# Side-chain swaps in a minibinder against an Ignisphaera aggregans protein

The target is the insulin-like domain-containing protein from Ignisphaera aggregans.

Target sequence: MNKLTRFLNTLKLFGFVILDSKNIDIVDMLKNSGLLQLFHIRRLNGYTILGIDSEACEKECDLNCRDGNGKRIRKCYGECIDRCVMDELNIIIRSISRMFQ

Starting binder sequence: SPIEELIGLLERKAEFHRREARLNRKQAKESSDEELKRILLEAAKENESKERLHRKAVKKLRA

The two are predicted to dock like this:
Amino acid sequence: MNKLTRFLNTLKLFGFVILDSKNIDIVDMLKNSGLLQLFHIRRLNGYTILGIDSEACEKECDLNCRDGNGKRIRKCYGECIDRCVMDELNIIIRSISRMFQ
Amino acid sequence: SPIEELIGLLERKAEFHRREARLNRKQAKESSDEELKRILLEAAKENESKERLHRKAVKKLRA
Repeated sequence: MNKLTRFLNTLKLFGFVILDSKNIDIVDMLKNSGLLQLFHIRRLNGYTILGIDSEACEKECDLNCRDGNGKRIRKCYGECIDRCVMDELNIIIRSISRMFQ
Repeated sequence: SPIEELIGLLERKAEFHRREARLNRKQAKESSDEELKRILLEAAKENESKERLHRKAVKKLRA
């Protein structure tokens, strides 16, 4: 199984991928194809953690999950985030598969 | 097609960042707190840069 297939499978299963310094070529591929901005990147102790950038989902869900007093409805927000991020994740995985496999 | 879905996602992200930048600049203009104004203008610049990156990716995919 090649690195890209492993990356996509891990991303699909967990919603994020942890890369060590040996896997920087995936980051470079995403950067060169203009897709890296779809990810949130954290660096921790020599590891790179790539997750789906959820900023737009967070803002949309925060706006849409308010009660009549303007207070966030926790269950609505959590379910909204899960749907929004999963929809984006599926688009990204299918698209990268088509482009590079 | 997956590529058209990706273009749509990138365009939605670009529009999101465009709206955030406009909101940041509006809030900065209305603020009397110089530190908050500076923070908001920096956020606006970051959002404008992100909008450009997403639109550039769309152009690349359509080429």

All structures and outcomes described here are predictions from a structural model, and none has been verified by measurement.

## 1. Glu20→Asp

Predicted affinity after Glu20→Asp stands far below that of the running best, here the starting design. Glu20, in the binder's first helix, forms a salt bridge with target Lys59. Asp keeps the bridge, but its shorter side chain places a negative charge near target Glu55. Binder Phe16 also loses contact with Glu55, and binder Leu9 with target Leu38. Charge repulsion, shorter reach and the weaker helix preference of Asp may all contribute. Glu20 stays.

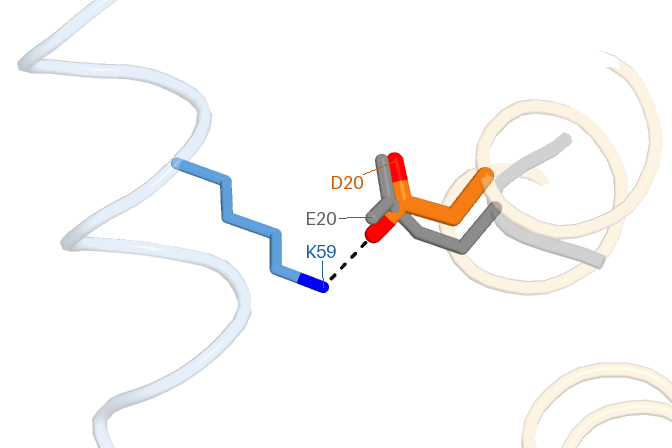
Glu20→Asp beside target Lys59, with the old side chain in gray, the new one in orange and the target's residues in blue. Only one of the repeated predictions is pictured each time, with dashes for its possible hydrogen bonds; the text goes by what most predictions agree on, which may be fewer bonds.

## 2. Leu53→Asp

The modeled complex suggests that Leu53→Asp, versus the running best, tightens binding to the target. Binder position 53, in the second helix, makes a backbone hydrogen bond with target Gln37 both before and after the swap. The difference appears next door, where binder His54 gains hydrogen bonding to Gln37, including through the backbone. The benefit therefore seems indirect, perhaps from a better seating of His54 against this polar residue. Asp53 is carried forward.

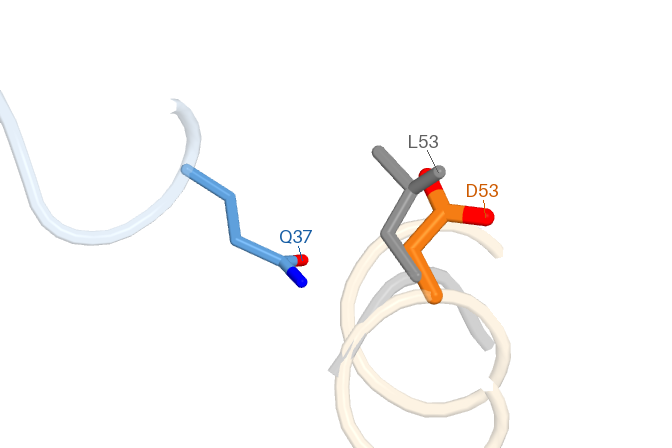
Leu53→Asp beside target Gln37.

## 3. Asp53→Glu and His54→Leu

Together, Asp53→Glu and His54→Leu greatly weaken predicted binding to the target. Both new side chains rest against target Gln37, but the hydrogen bonds from these positions disappear. Binder Ile3 also loses contact with target Arg98. Leu has no polar group to offer the glutamine amide, which suggests that packing is a poor substitute for hydrogen bonding here, although the effects of the two swaps cannot be separated. Neither is kept.

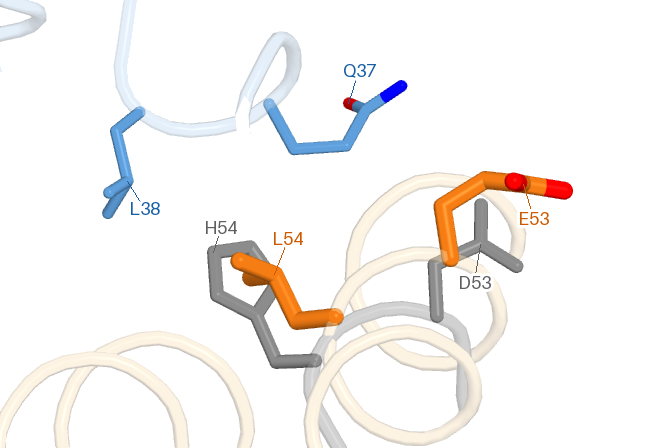
His54→Leu and Asp53→Glu with target Gln37 and Leu38.

## 4. Leu9→Trp, Glu20→Arg and Ala57→Leu

The likely effect of Leu9→Trp, Glu20→Arg and Ala57→Leu is that binding gets much weaker. The model finds no reliable placement for this variant, so only the old contacts can guide an explanation. Binder Leu9 sits among target Leu38, Glu88, Ile91 and Ile92, where Trp may be too large. Arg20 would put a positive charge opposite target Lys59, in place of a salt bridge. Binder Ala57 only grazes target Gln37 and Gly34, and Leu adds bulk there. Any of these could be responsible, and all are dropped.

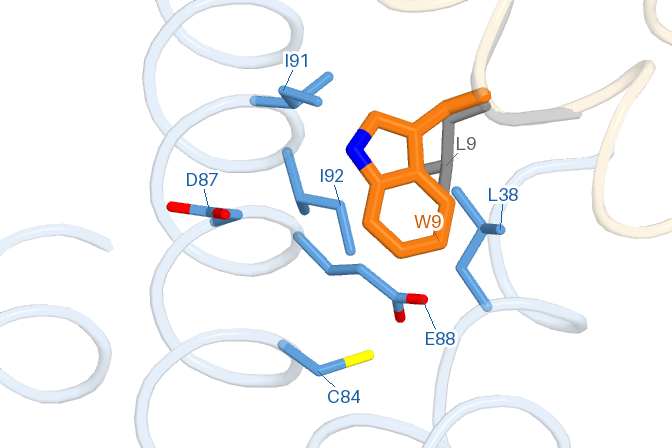
Leu9→Trp, overlaid on the earlier design's pose, among target Leu38, Glu88, Ile91 and Ile92.

## 5. Phe16→Ile and Ser31→Glu

The computed verdict on Phe16→Ile and Ser31→Glu is reduced binding. Binder Phe16, in the first helix, lies against target Glu55, Ala56 and Lys59, whereas Ile reaches Ala56 and Glu60. Contacts shift along the helix: binder His17 picks up Glu55, for example, while binder Pro2, Ile3 and Glu5 lose packing against target Arg94, Arg98 and Ile91, respectively.

Binder position 31 lies in a loop and makes no lasting contact with the target in either form. A flat ring plausibly covers the aliphatic parts of Glu55 and Lys59 better than a branched side chain does, but the loop swap cannot be ruled out as a cause. Both swaps are discarded.

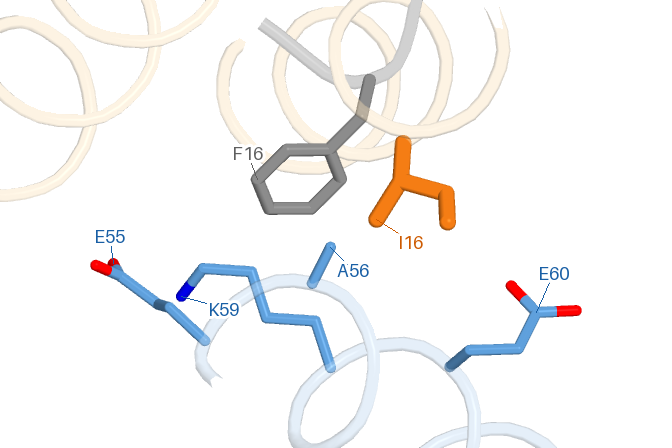
Phe16→Ile with target Glu55, Ala56, Lys59 and Glu60.

## 6. Pro2→Glu

The Pro2→Glu variant's predicted affinity for the target decreases. Pro2 begins the binder's first helix, packing against target Arg94 and Arg98 and making a backbone hydrogen bond with Ser95. Glu preserves these contacts but forms no salt bridge with either arginine, and neighboring Ile3 loses its contact with Arg98. The rigid proline may help hold the end of the helix in place. Pro2 is retained.

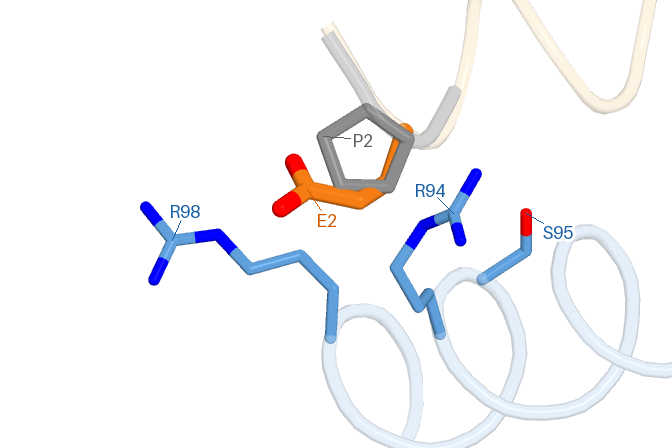
Pro2→Glu near target Arg94, Ser95 and Arg98.

## 7. Pro2→Glu and Leu9→Trp

Modeled affinity after Pro2→Glu and Leu9→Trp stands far below that of the running best. No dependable bound arrangement emerges. Pro2→Glu alone gives a smaller loss and still docks, so the further damage points to Trp9. Its indole probably overfills the largely hydrophobic site that Leu occupies between target Leu38, Ile91 and Ile92. The running best is unchanged.

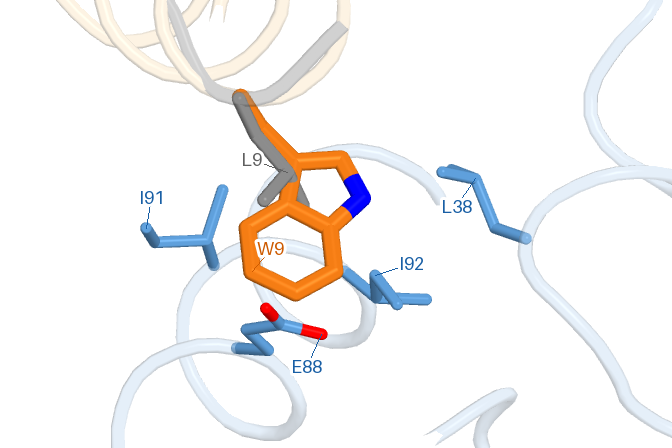
Leu9→Trp, superimposed on the earlier design's pose, with target Leu38, Glu88, Ile91 and Ile92.

## 8. Glu5→Ile

The model suggests that Glu5→Ile, versus the running best, greatly loosens binding to the target. Glu5, in the binder's first helix, packs against target Ile91 and forms a salt bridge with Arg94. The variant cannot be placed with confidence, so its contacts offer no explanation. Ile removes the charge, but it is also β-branched and less favorable to a helix, and may fit badly against Ile91. Glu5 remains for the next step.

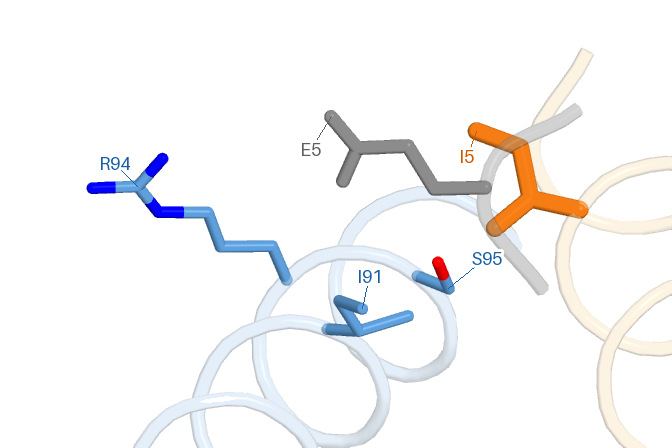
Glu5→Ile with target Ile91, Arg94 and Ser95.

## 9. Glu5→Asn and Glu20→Gln

Glu5→Asn with Glu20→Gln sharply weakens predicted binding to the target. Binder Asn5 still touches target Ile91 but has no salt bridge with Arg94. Binder Gln20 only brushes target Lys59, with which Glu forms an ion pair. Besides removing these charges, the pair of swaps introduces Asn, a poor helix former. The step does not show which change matters most, and neither is adopted.

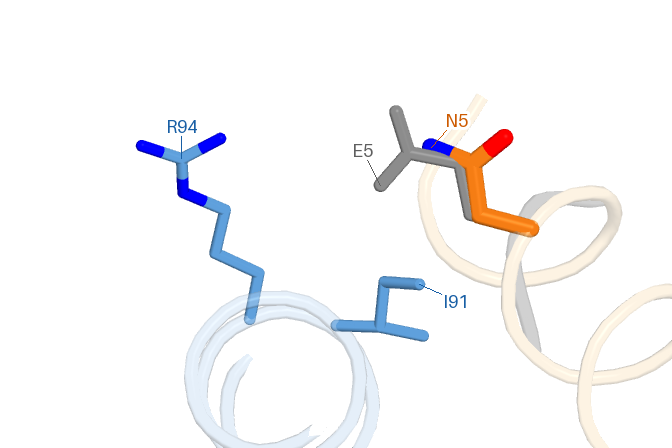
Glu5→Asn beside target Ile91 and Arg94.

## 10. Pro2→Ile and Leu9→Phe

The expected effect of Pro2→Ile and Leu9→Phe is that binding gets far weaker. The variant has no well-defined position on the target. Ile2 gives up the proline ring beside target Arg94 and Arg98, and Phe9 brings a rigid aromatic group into the site around target Ile91 and Ile92. The result fits the idea that position 9 has little room for a ring, though Ile2 may share the blame. Both swaps are set aside.

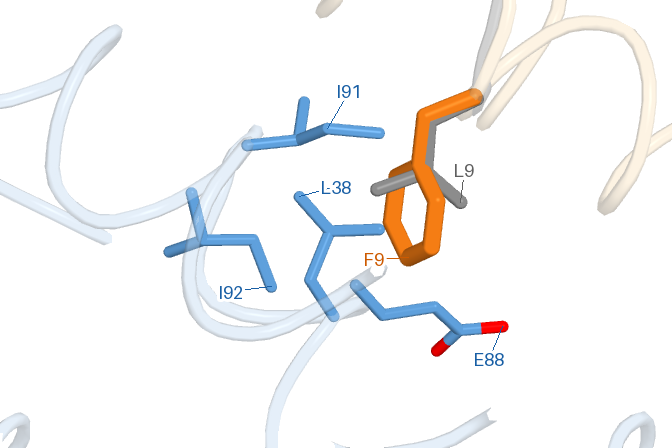
Leu9→Phe, laid over the earlier design's pose, among target Leu38, Glu88, Ile91 and Ile92.

## 11. Ile3→Gln

The predicted verdict on Ile3→Gln is greatly reduced binding. Ile3, near the start of the binder's first helix, packs against target Arg98 and Met99, while Gln keeps no stable contact with the target. The methionine and the aliphatic stem of the arginine offer a nonpolar surface that probably suits Ile much better than an amide. Because this is a lone swap, the loss can be assigned to position 3. Ile3 stays.

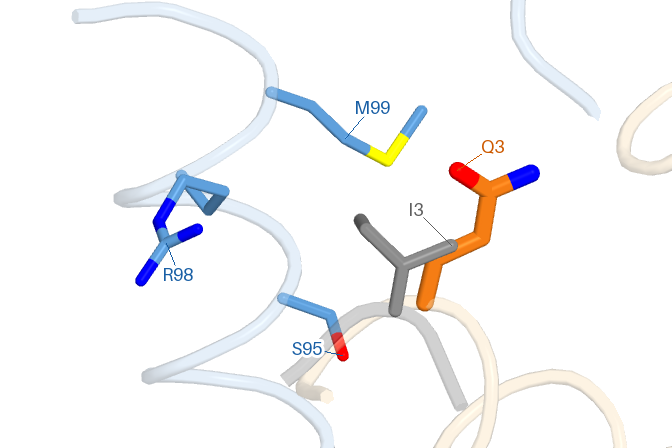
Ile3→Gln near target Ser95, Arg98 and Met99.

## 12. Phe16→Leu and Asp53→Tyr

With Phe16→Leu and Asp53→Tyr, computed affinity for the target decreases steeply. The model does not settle on a bound arrangement. Leu16 removes the binder's ring from target Glu55, Ala56 and Lys59, and Tyr53 adds a large ring beside target Gln37. Lost coverage at the first site and crowding at the second are both possible causes. Neither swap goes forward.

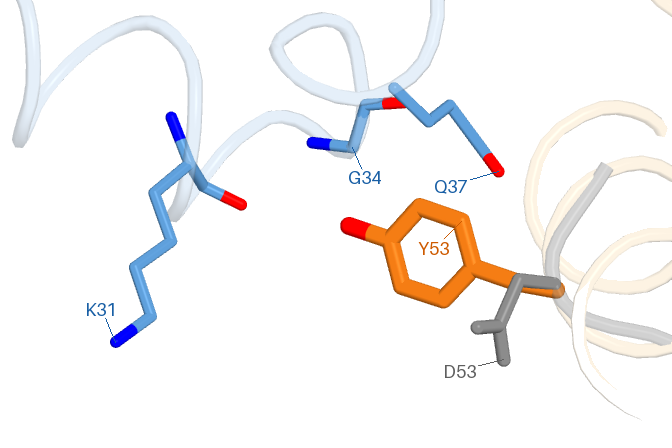
Asp53→Tyr, overlaid on the earlier design's pose, with target Lys31, Gly34 and Gln37.

## 13. Glu5→Ala and Ile39→Ala

Predicted affinity after Glu5→Ala and Ile39→Ala stands above that of the running best. Binder Ala5 keeps the contact with target Ile91 and gives up the salt bridge with Arg94. Binder Pro2 also loses its backbone hydrogen bond with target Ser95. Position 39, in the binder's second helix, has no persistent target contact before or after.

The contacts do not explain the gain, and neither swap can be credited alone. The bridge to Arg94 does appear dispensable, so its loss is unlikely to account fully for steps 8 and 9. One reading is that position 5 needs a good helix former, which Glu and Ala are more than Ile or Asn. Both alanines join the running best.

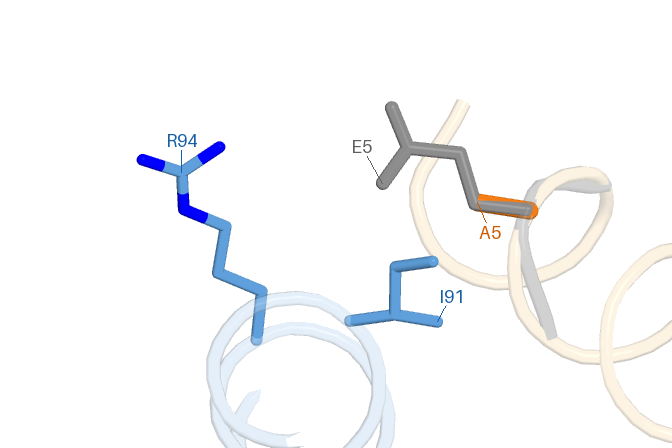
Glu5→Ala beside target Ile91 and Arg94.

## 14. Lys13→Arg, Phe16→Ile and His54→Thr

The modeled complex suggests that Lys13→Arg, Phe16→Ile and His54→Thr together loosen binding far beyond the running best. Binder Lys13, in the first helix, packs against target Leu38, forms a salt bridge with Glu88 and hydrogen-bonds to the backbone of the target's own Asp53. Arg keeps the polar contacts but packs against target Ala56 instead of Leu38. Ile16 loses target Glu55. Thr54 still hydrogen-bonds to target Gln37, without the packing or backbone bond of His.

Elsewhere, binder Leu6 trades target Leu35 for Leu38, binder Leu10 loses Leu38, and binder Ile3 loses target Arg98. A new salt bridge from binder Arg19 to target Glu60 and the restored Pro2 backbone bond do not compensate. Disturbed hydrophobic packing is a plausible cause, though no single swap is isolated. All are rejected.

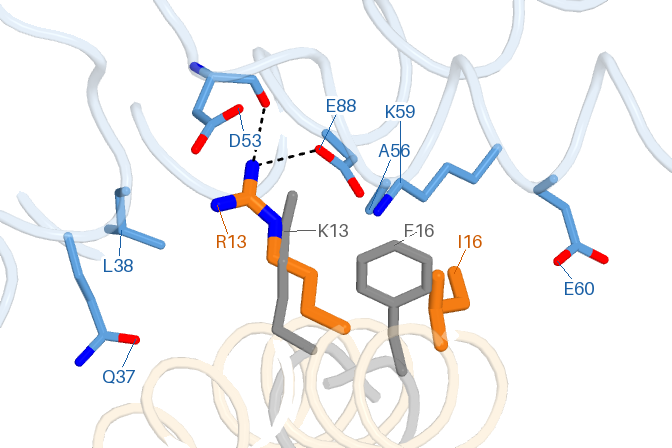
Lys13→Arg and Phe16→Ile with target Leu38, Asp53, Ala56, Lys59 and Glu88.

## 15. Asp53→Leu, His54→Asn and Lys56→Asp

In combination, Asp53→Leu, His54→Asn and Lys56→Asp strengthen predicted binding to the target. Binder position 53 returns to Leu and now packs against target Gln37. Asn54 both packs against Gln37 and hydrogen-bonds to it, although the backbone bonds from both positions are gone. Binder position 56, also in the second helix, stays out of steady contact with the target.

The Asn amide is a natural partner for glutamine, and the advantage of Asp53 in step 2 may depend on having His beside it. The individual contributions remain unresolved. Binder Glu20 now lies near the like charge of target Glu55, so that proximity alone probably does not explain step 1. All three swaps are carried forward.

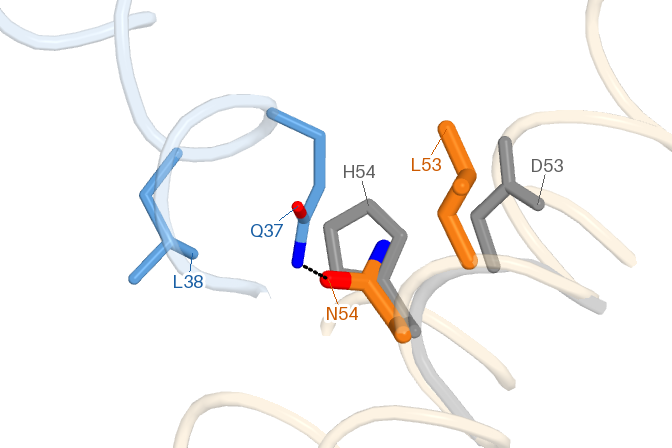
His54→Asn and Asp53→Leu with target Gln37 and Leu38.

## 16. Leu6→Trp, Leu53→Thr and Ala57→His

The likely effect of Leu6→Trp, Leu53→Thr and Ala57→His is that binding gets much weaker. No trustworthy complex is obtained. In the running best, binder Leu6 fits against target Leu35 and Ser95, Leu53 against Gln37, and Ala57 against Gly34. Trp and His could crowd these close contacts, while Thr offers less nonpolar surface than Leu. The cause cannot be narrowed further, and none of the swaps is kept.

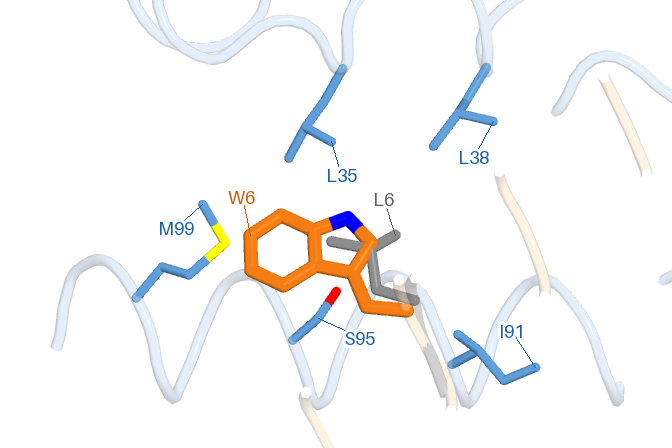
Leu6→Trp, superimposed on the earlier design's pose, with target Leu35, Leu38, Ile91, Ser95 and Met99.

## The resulting design

The best design overall comes from step 15. It differs from the start by Glu5→Ala, Ile39→Ala, His54→Asn and Lys56→Asp. It is predicted to bind far better than the starting design, and its interface is modeled with confidence.

Final binder sequence: SPIEALIGLLERKAEFHRREARLNRKQAKESSDEELKRALLEAAKENESKERLNRDAVKKLRA

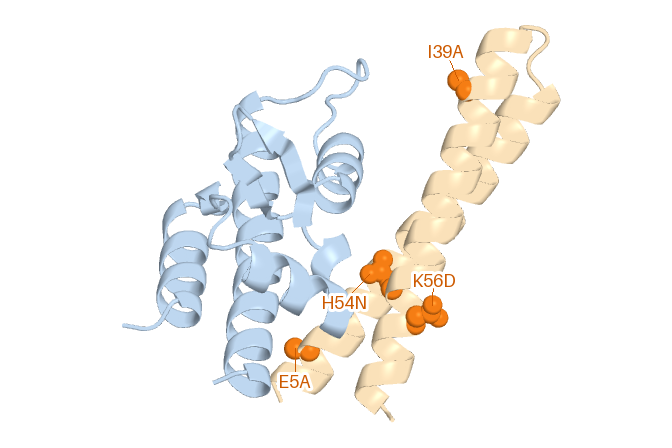
The whole final complex, with the target in pale blue, the binder in pale orange and the side chains that differ from the start as orange spheres.

## What the target wants from a binder

The predictions favor aliphatic side chains along the binder's first helix: Ile3 against target Arg98 and Met99, Leu6 against Leu35 and Ser95, Leu9 against Ile91 and Ile92, and Leu10 against Leu38. They also favor Pro at position 2 and a good helix former such as Ala at position 5. Further along, the preferred designs keep Lys13 paired with target Glu88, the Phe16 ring over Glu55, Ala56 and Lys59, and Glu20 paired with Lys59.

On the second helix, the predictions favor a residue at position 54 that both packs against and hydrogen-bonds to target Gln37, either Asn beside Leu53 or His beside Asp53. A small Ala57 faces target Gly34. Binder Lys60, bonded to the backbone of target Asn32, and Leu61, against Met99, complete the interface but are never varied.

Lone swaps argue against Glu at position 2, Gln at 3, Ile at 5 and Asp at 20. Combined swaps argue, less directly, against aromatic rings at 6 and 9, smaller aliphatic residues at 16, Leu at 54 and added bulk at 57.